# Designing a minibinder for a HEPN domain-containing protein

The target is a HEPN domain-containing protein from a Deltaproteobacteria bacterium.

Target sequence: MRSMQEEGLRLFREAESILKRDAQGALNEKAFNMVVRRAQEAVELALKGALKAMGIDYPKVHDVSPLFSEKLQEKRGVYAADVLERIEEISLWLSESRTPSFYFEREYGLEDAQRALHDAAFVMAEIRKFLFSEAVGGA

Starting binder sequence: PPPPPSSEDESIQEAKELIEYLKVLLKGIKKKKIKPKYQKYQLMDVIEYLAEIMEEGEQGPGSGPNRPPAIRIQPPLSEIMRLLQEILDYVQ

The two are predicted to dock like this:
């Protein structure tokens, strides 16, 4: 049977795979909207993995970053407030790719795809620090 | 062994989780921490999920077409809609 920490780590590893394989694959095919979409999916799973590892229930929405930020602000000293704000802003701008009309409202270019990959990598690095620290269990 | 929770109990729990999430979201919006253009994507996400819960009330994801949902999250729906309306009033 899998603990909540093990399940959180499994979700994080899946997020890493999406970013390194699927988002990069879309970039190689110049499918820039899909790069942003895959980056959003990776960030979503990483944040859900962190919440799961903390034993925090979350709705199955795509953007759980407000809940993540709220819960990490309660854990004094784990992240600086500007780091939490940046994670939340990254998740929010990537969410543009999920709108039903994004194809008619916005087409992403190479610069957007590269920003999405860079921003998703930032979130992965921060969540990795969290998952491998003792702050998940408290102390 | 005790029976599994009913799908109605699961739907009610999902609705309660969504209510708590919406309260957190509203708090952040009132603090003006997020640019208004991004807030619409959060709302679309919530609306899509709410529709999914209402349709899946008793059955799980990927259920076949053409059957009515047997259970809906009707009792907590008014609170969800109230919170959504309050958020919409703020993000104009």
């Amino acid at each position: 049977m899998r603990s909540m920490q093990e399940e959180g780590l499994r979700l994080f590893r899946e997020a890493e795979s999406i970013l390194k394989r699927d988002a990069q694959g879309a970039l190689n095919e110049k499918a820039f909207n899909m790069v942003v979409r895959r980056a959003q999916e990776a960030v979503e799973l990483a944040l859900k993995g962190a919440l799961k590892a903390m034993g925090i229930d979350y709705p199955k929405v795509h953007d759980v970053s407000p809940l993540f930020s709220e819960k990490l602000q309660e854990k004094r000293g784990v992240y600086a407030a500007d780091v939490l704000e940046r994670i939340e802003e990254i998740s929010l701008w990537l969410s543009e790719s999920r709108t039903p009309s994004f194809y008619f409202e916005r087409e992403y270019g190479l610069e957007d795809a590269q920003r999405a990959l860079h921003d998703a990598a930032f979130v992965m690095a921060e969540i990795r620090k969290f998952l491998f620290s003792e702050a998940v269990g408290g102390a | 062994p005790p029976p599994p929770p009913s799908s109605e109990d699961e739907s009610i729990q999902e609705a309660k989780e969504l209510i708590e999430y919406l309260k957190v979201l509203l708090k952040g919006i009132k603090k003006k921490k997020i640019k208004p253009k991004y807030q619409k994507y959060q709302l679309m996400d919530v609306i899509e999920y709410l529709a999914e819960i209402m349709e899946e009330g008793e059955q799980g994801p990927g259920s076949g077409p053409n059957r009515p949902p047997a259970i809906r999250i009707q009792p907590p729906l008014s609170e969800i809609m109230r919170l959504l309306q309050e958020i919409l009033d703020y993000v104009q």

All structures and binding changes here come from a computer's assessment of predicted interfaces, and none is measured.

## The middle of the interface

The first design carries Y21E, which is predicted to hurt binding severely. On the binder's first helix, Tyr21 rests against target Pro59, Val61 and Pro66 and hydrogen-bonds to the backbone of target Asp63. With glutamate, no reliable complex emerges. A charged side chain is probably a poor substitute for a ring on this largely nonpolar patch. The starting design remains the running best.

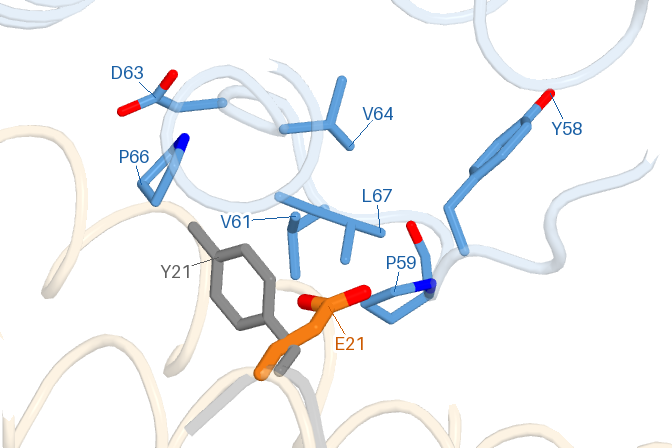
Y21E overlaid on the earlier pose near target Pro59, Val61, Asp63 and Pro66, with the old side chain gray, the new one orange and target residues blue. Here and below, any dashes link polar atoms that lie close in one sampled model; the description keeps to bonds found in a majority of the models.

For Q42N, the computed call is that binding is far down. Gln42, on the binder's second helix, lies against target Leu92. Asparagine keeps the amide but is one carbon shorter, and the model cannot place the binder with confidence. Reach may matter, though that contact hardly explains so large a loss. Gln42 stays.

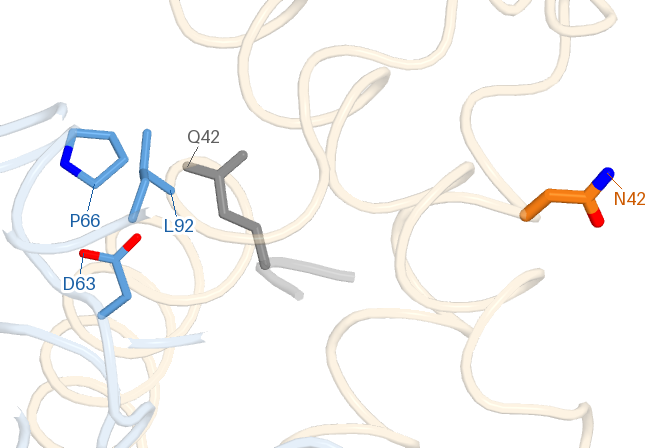
Q42N overlaid on the earlier pose near target Asp63, Pro66 and Leu92.

## Helix 2 and the target surface around Glu96

Given Y41M, predicted binding rises. Binder Tyr41 touches and hydrogen-bonds to target Glu96. Methionine gives up that bond but spreads across target Leu92, Ser95, Glu96 and Thr99, suggesting that a flexible nonpolar chain fits this helical surface better. Binder Lys37 also gains a salt bridge to target Glu96, and binder Gln13 a hydrogen bond to target Asp57. This design becomes the running best.

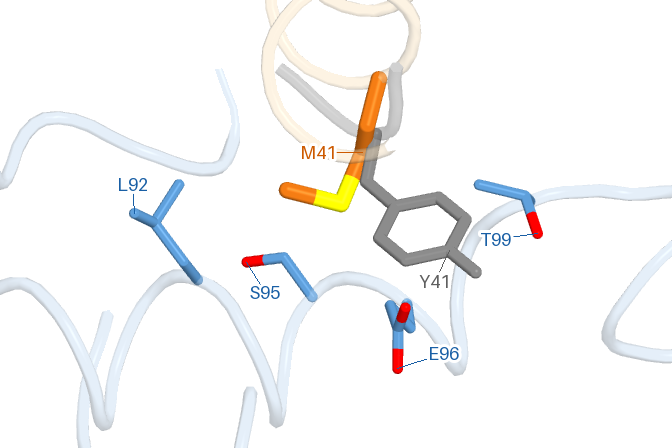
Y41M beside target Leu92, Ser95, Glu96 and Thr99.

Together, Q13P, M41I and D45N leave a weaker binder in the prediction. In the binder, Pro13 loses the bond to target Asp57, and the shorter, branched Ile41 misses target Ser95 and Thr99. Binder Asp45 lies on target Val61 and His62 and bonds to the backbone of His62 and Asp63, whereas Asn45 bonds to target Ser95 instead. Any of these changes could contribute, and none is kept.

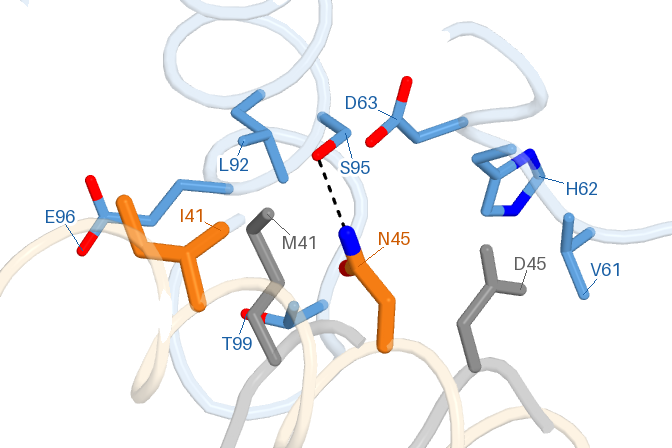
M41I and D45N with target Val61 to Asp63, Leu92, Ser95, Glu96 and Thr99.

Against the running best, Y38H likely ties on modelled binding. Binder Tyr38 covers target Leu92, Trp93 and Glu96. The smaller histidine lets go of Trp93 but adds a hydrogen bond to Glu96, plausibly an even trade. The running best is unchanged.

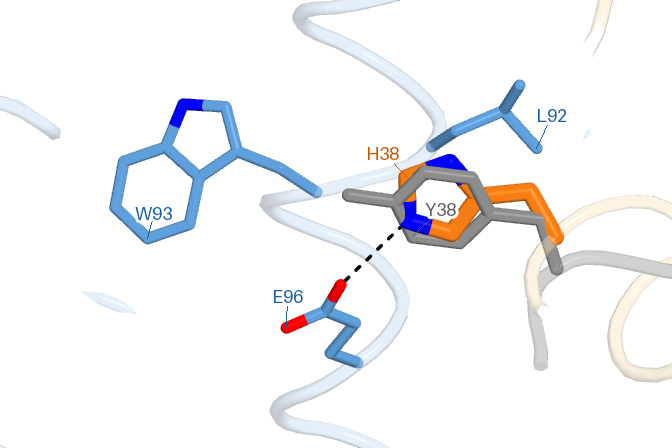
Y38H beside target Leu92, Trp93 and Glu96.

Where M41K is made, predicted affinity falls sharply. Binder Lys41 forms a salt bridge with target Glu96 but loses methionine's contacts with target Ser95 and Thr99. Binder Lys37 also loses its own bridge to Glu96. The new charge pair thus seems only to replace an existing one, at the cost of packing. Met41 stays.

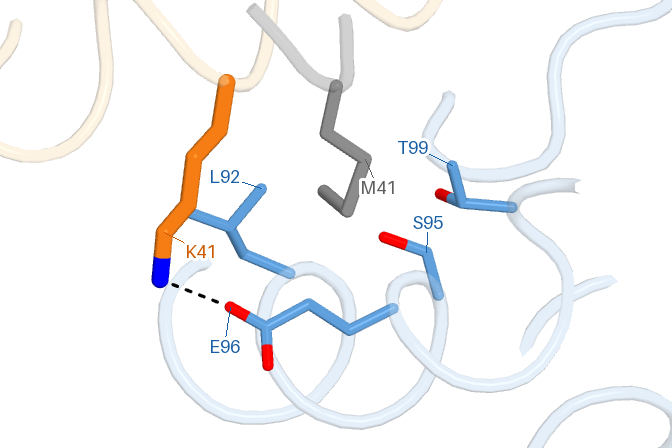
M41K beside target Leu92, Ser95, Glu96 and Thr99.

## The target loop from Asp57 to Asp63 and its neighbors

The combination of K27R, D45P and Y49E is predicted to hurt binding badly. Binder Arg27 keeps lysine's salt bridge to target Glu70. Binder Pro45, however, loses aspartate's hold on the target loop, and proline can also distort a helix. Binder Glu49 abandons target Pro59, Lys60 and Val61, all of which tyrosine touches. Letting go of the loop is a likely cause, and the set is dropped.

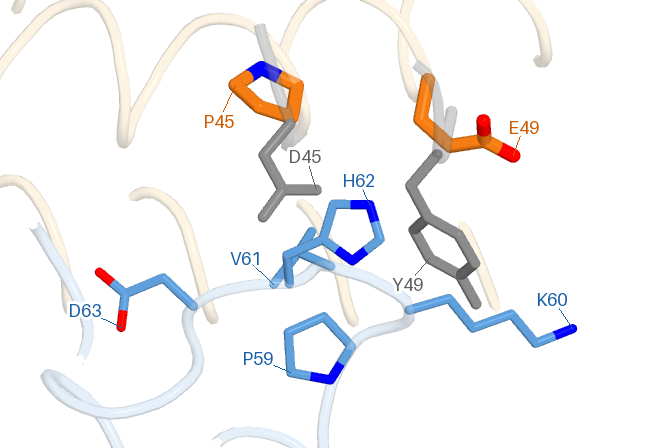
D45P and Y49E facing target Pro59 through Asp63.

For K32T, Q42Y and D45L, the computed verdict is that binding is steeply down. No trustworthy complex is found. Binder Lys32 sits in a loop without a lasting target contact, so suspicion falls on the other two sites. Tyrosine adds bulk beside target Leu92, and leucine cannot make aspartate's hydrogen bonds to the target backbone. Their effects cannot be separated, and all three mutations are discarded.

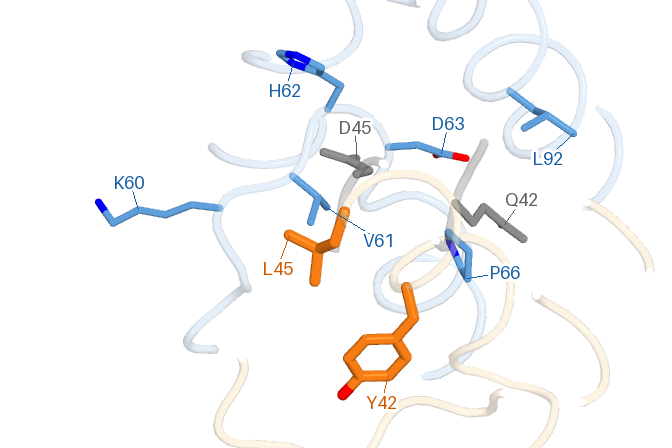
D45L and Q42Y near target Lys60 to Asp63, Pro66 and Leu92.

With E17Y, L18I and V24R, predicted binding drops a long way. Again the binder has no dependable placement. Beforehand, binder Glu17 lies along target Asp57 to Pro59, binder Leu18 touches Pro59, and binder Val24 meets target Pro66, Leu67 and Glu70. A large ring at 17 or a long, charged chain at 24 could crowd these surfaces, but neither is tested alone. None carries forward.

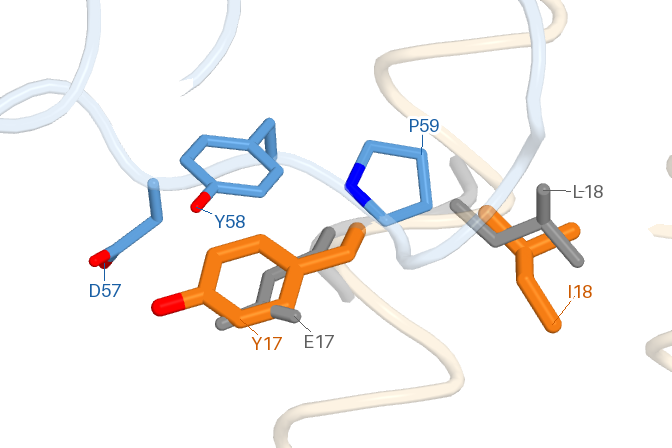
E17Y and L18I overlaid on the earlier pose near target Asp57, Tyr58 and Pro59.

Y49W leaves a binder that is expected to be weaker. Binder Trp49 still touches target Pro59 and Lys60 but loses Val61. Nearby, binder Gln13 loses its bond to target Asp57 and binder Leu18 comes off Pro59, although binder Glu14 gains a salt bridge to Lys60. The larger ring may disturb how the loop sits. The running best stands.

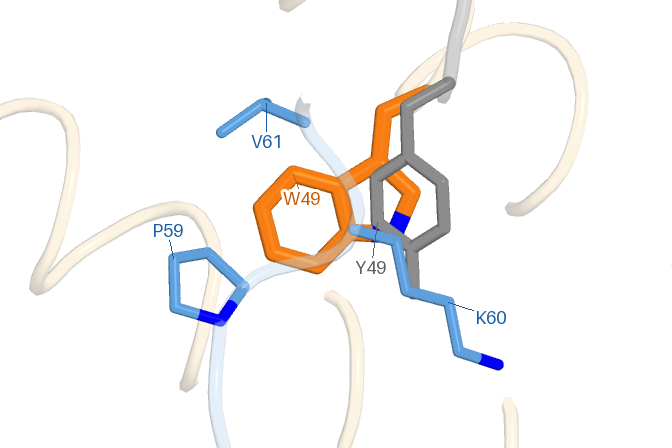
Y49W beside target Pro59, Lys60 and Val61.

Against the running best, V24I, Y38H and Y49N likely win on predicted binding. Binder Ile24 brings an extra carbon to the same target Pro66, Leu67 and Glu70, and binder His38 again bonds to target Glu96. Binder Asn49 touches only target Lys60, which also gains a salt bridge from binder Glu14. Since Y38H alone ties, the gain may come from the other mutations or from the combination. All three enter the new running best.

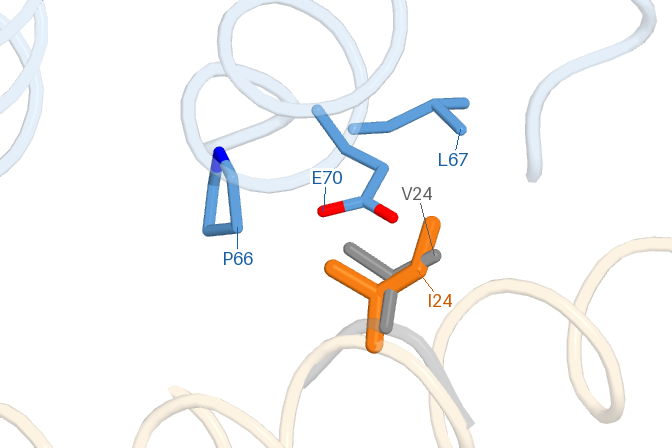
V24I beside target Pro66, Leu67 and Glu70.

When L18F and K33E are made, modelled affinity plunges. Binder Leu18 only grazes target Pro59, while Phe18 presses on both Pro59 and Val61. Binder position 33, in a loop, has no stable contact either way. Elsewhere, binder His38 loses its bond to target Glu96, and binder Met41 loses target Ser95 and a recently gained contact with Phe102. The ring may shift the binder, or the charge reversal may act indirectly. Neither is kept.

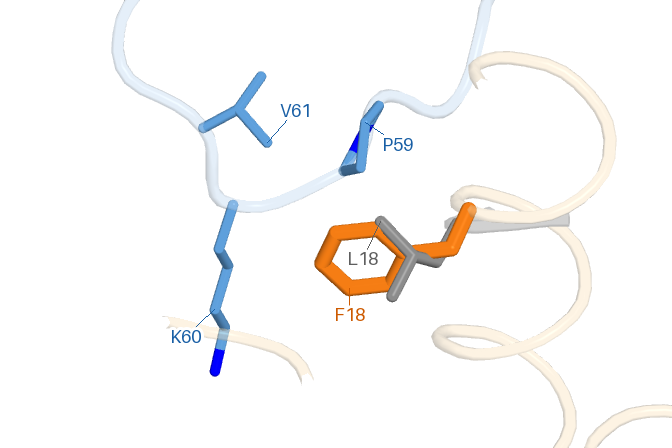
L18F beside target Pro59, Lys60 and Val61.

N49P seems not to matter for predicted binding. Like asparagine, binder Pro49 touches target Lys60. Position 49 therefore appears to need neither a ring as large as tyrosine's nor an amide in this design. The running best retains Asn49.

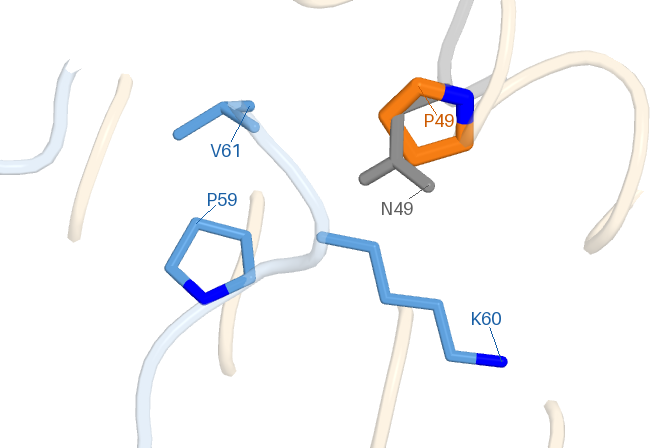
N49P beside target Pro59, Lys60 and Val61.

For Q13R with E17A, the computed call is that binding is up. Binder Arg13 turns glutamine's hydrogen bond with target Asp57 into a salt bridge. Binder Ala17 removes a negative charge close to that same aspartate while still touching target Asp57, Tyr58 and Pro59. Both changes suit an acidic neighbor, though their shares are unknown. Binder Leu18 also settles on Pro59, and binder Asn49 bonds to the backbone of target Lys60. This becomes the running best.

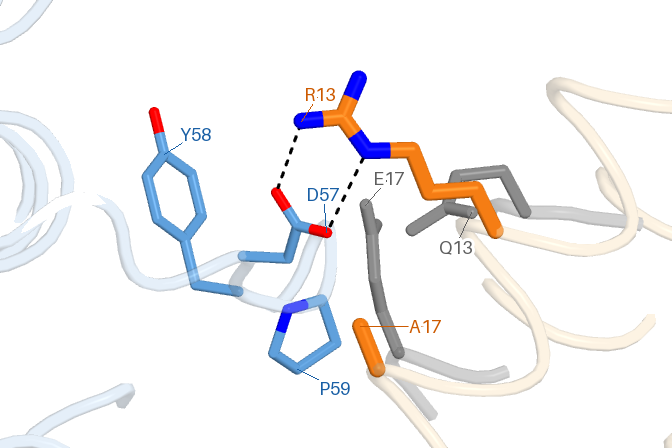
E17A and Q13R beside target Asp57, Tyr58 and Pro59.

## Around target Pro66, Glu96 and Lys60

Given G28R, predicted binding stays level. Binder Gly28, on the first helix, makes no regular contact. Arginine lies on target Pro66, bonds to its backbone and forms salt bridges with target Glu70 and Glu88. These contacts do not explain a tie, although the cost of immobilizing and desolvating arginine may offset them. Gly28 stays.

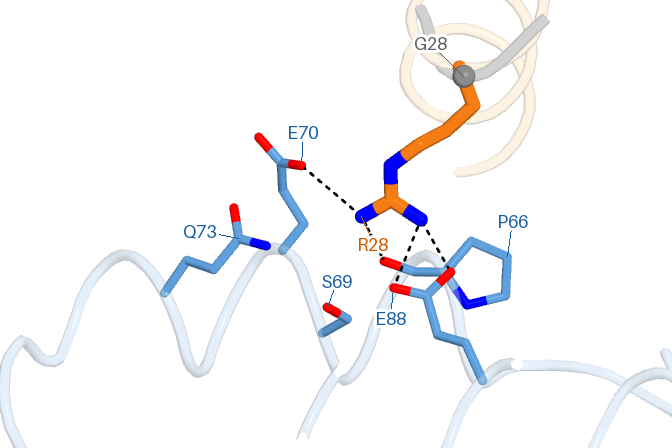
G28R near target Pro66, Glu70 and Glu88.

M41Y, N49Q and E56D leave a weaker binder by prediction. Binder Tyr41 keeps target Glu96 and Thr99 but loses Leu92 and Ser95, and binder Lys37 loses its bridge to Glu96. Binder Gln49 holds target Lys60 and adds Pro59, while shortening binder Glu56 removes only a faint contact with Lys60. The earlier single mutation at 41 makes tyrosine the leading suspect. The set is not adopted.

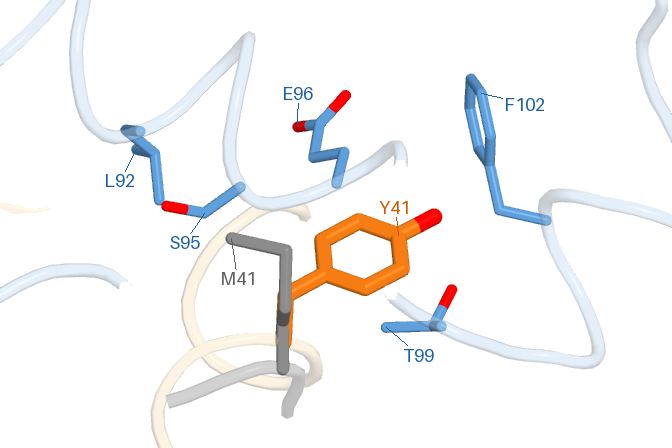
M41Y beside target Leu92, Ser95, Glu96, Thr99 and Phe102.

Against the running best, E14Q with L25N likely loses on computed binding. Neutral Gln14 in the binder cannot keep glutamate's salt bridge to target Lys60. Polar Asn25 in the binder only brushes target Pro66, which leucine covers. Either loss could matter, and both original residues stay.

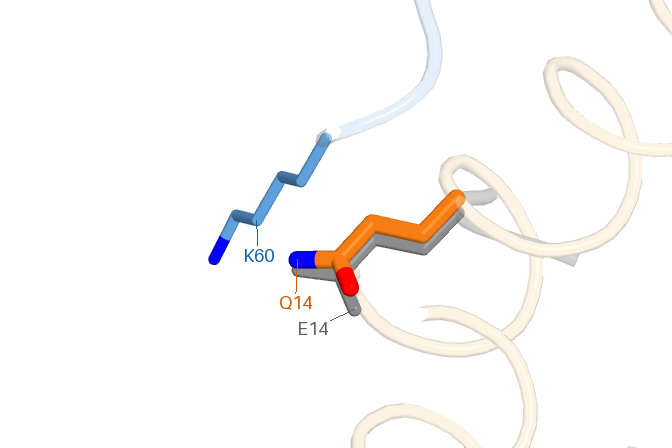
E14Q beside target Lys60.

With D9I, G28R and V46A, predicted affinity is preserved. Binder Arg28 again reaches target Pro66, Glu70 and Glu88 without evident benefit. Binder position 9 has no persistent contact before or after, and position 46 only skims target Val61 as either valine or alanine. The running best is unchanged.

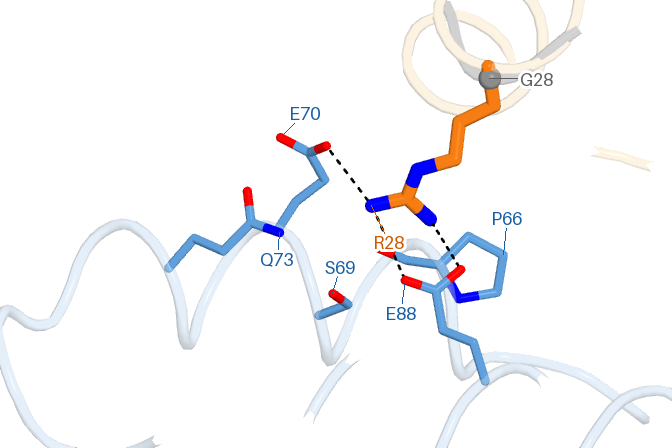
G28R, from the design that also carries D9I and V46A, near target Pro66, Glu70 and Glu88.

## What this target wants

The best design overall carries Q13R, E17A, V24I, Y38H, Y41M and Y49N. Its interface is modelled with confidence, and it is predicted to bind far better than the starting design.

Final binder sequence: PPPPPSSEDESIREAKALIEYLKILLKGIKKKKIKPKHQKMQLMDVIENLAEIMEEGEQGPGSGPNRPPAIRIQPPLSEIMRLLQEILDYVQ

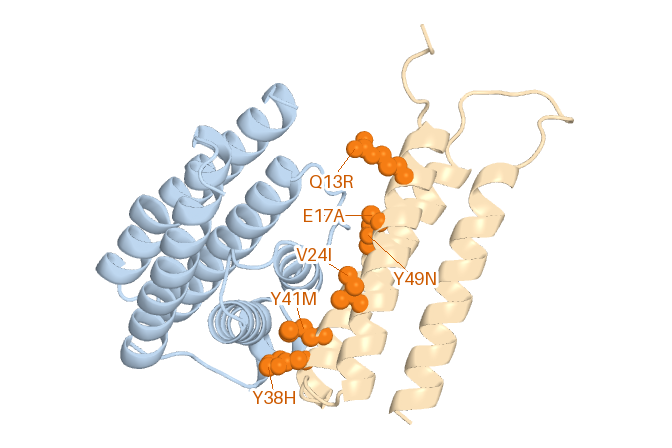
The final complex, with the target pale blue, the binder pale orange and side chains that differ from the start shown as orange spheres.

The predictions favor a nonpolar core. Binder Tyr21 covers target Pro59, Val61 and Pro66, with binder Ile24 and Leu25 alongside on Pro66. On the second helix, they favor flexible Met41 across the target surface from Leu92 to Thr99, and Gln42 against Leu92. Binder Asp45 bonds to the target loop's backbone, and every design that replaces it fares worse, though always with other mutations present.

Around this core, the favored design matches charges. Binder Arg13 and small, neutral Ala17 face target Asp57. Binder Glu14, Glu20, Lys27 and Lys37 pair with target Lys60, Lys71, Glu70 and Glu96, respectively. There is some freedom at binder position 38, where tyrosine or histidine serves, and at 49, where asparagine or proline does.

The predictions argue against glutamate at binder position 21, lysine at 41, asparagine at 42 and tryptophan at 49. They also discourage counting on a new salt bridge for its own sake, since it brings no gain at 28 and accompanies a large loss at 41, where packing is given up.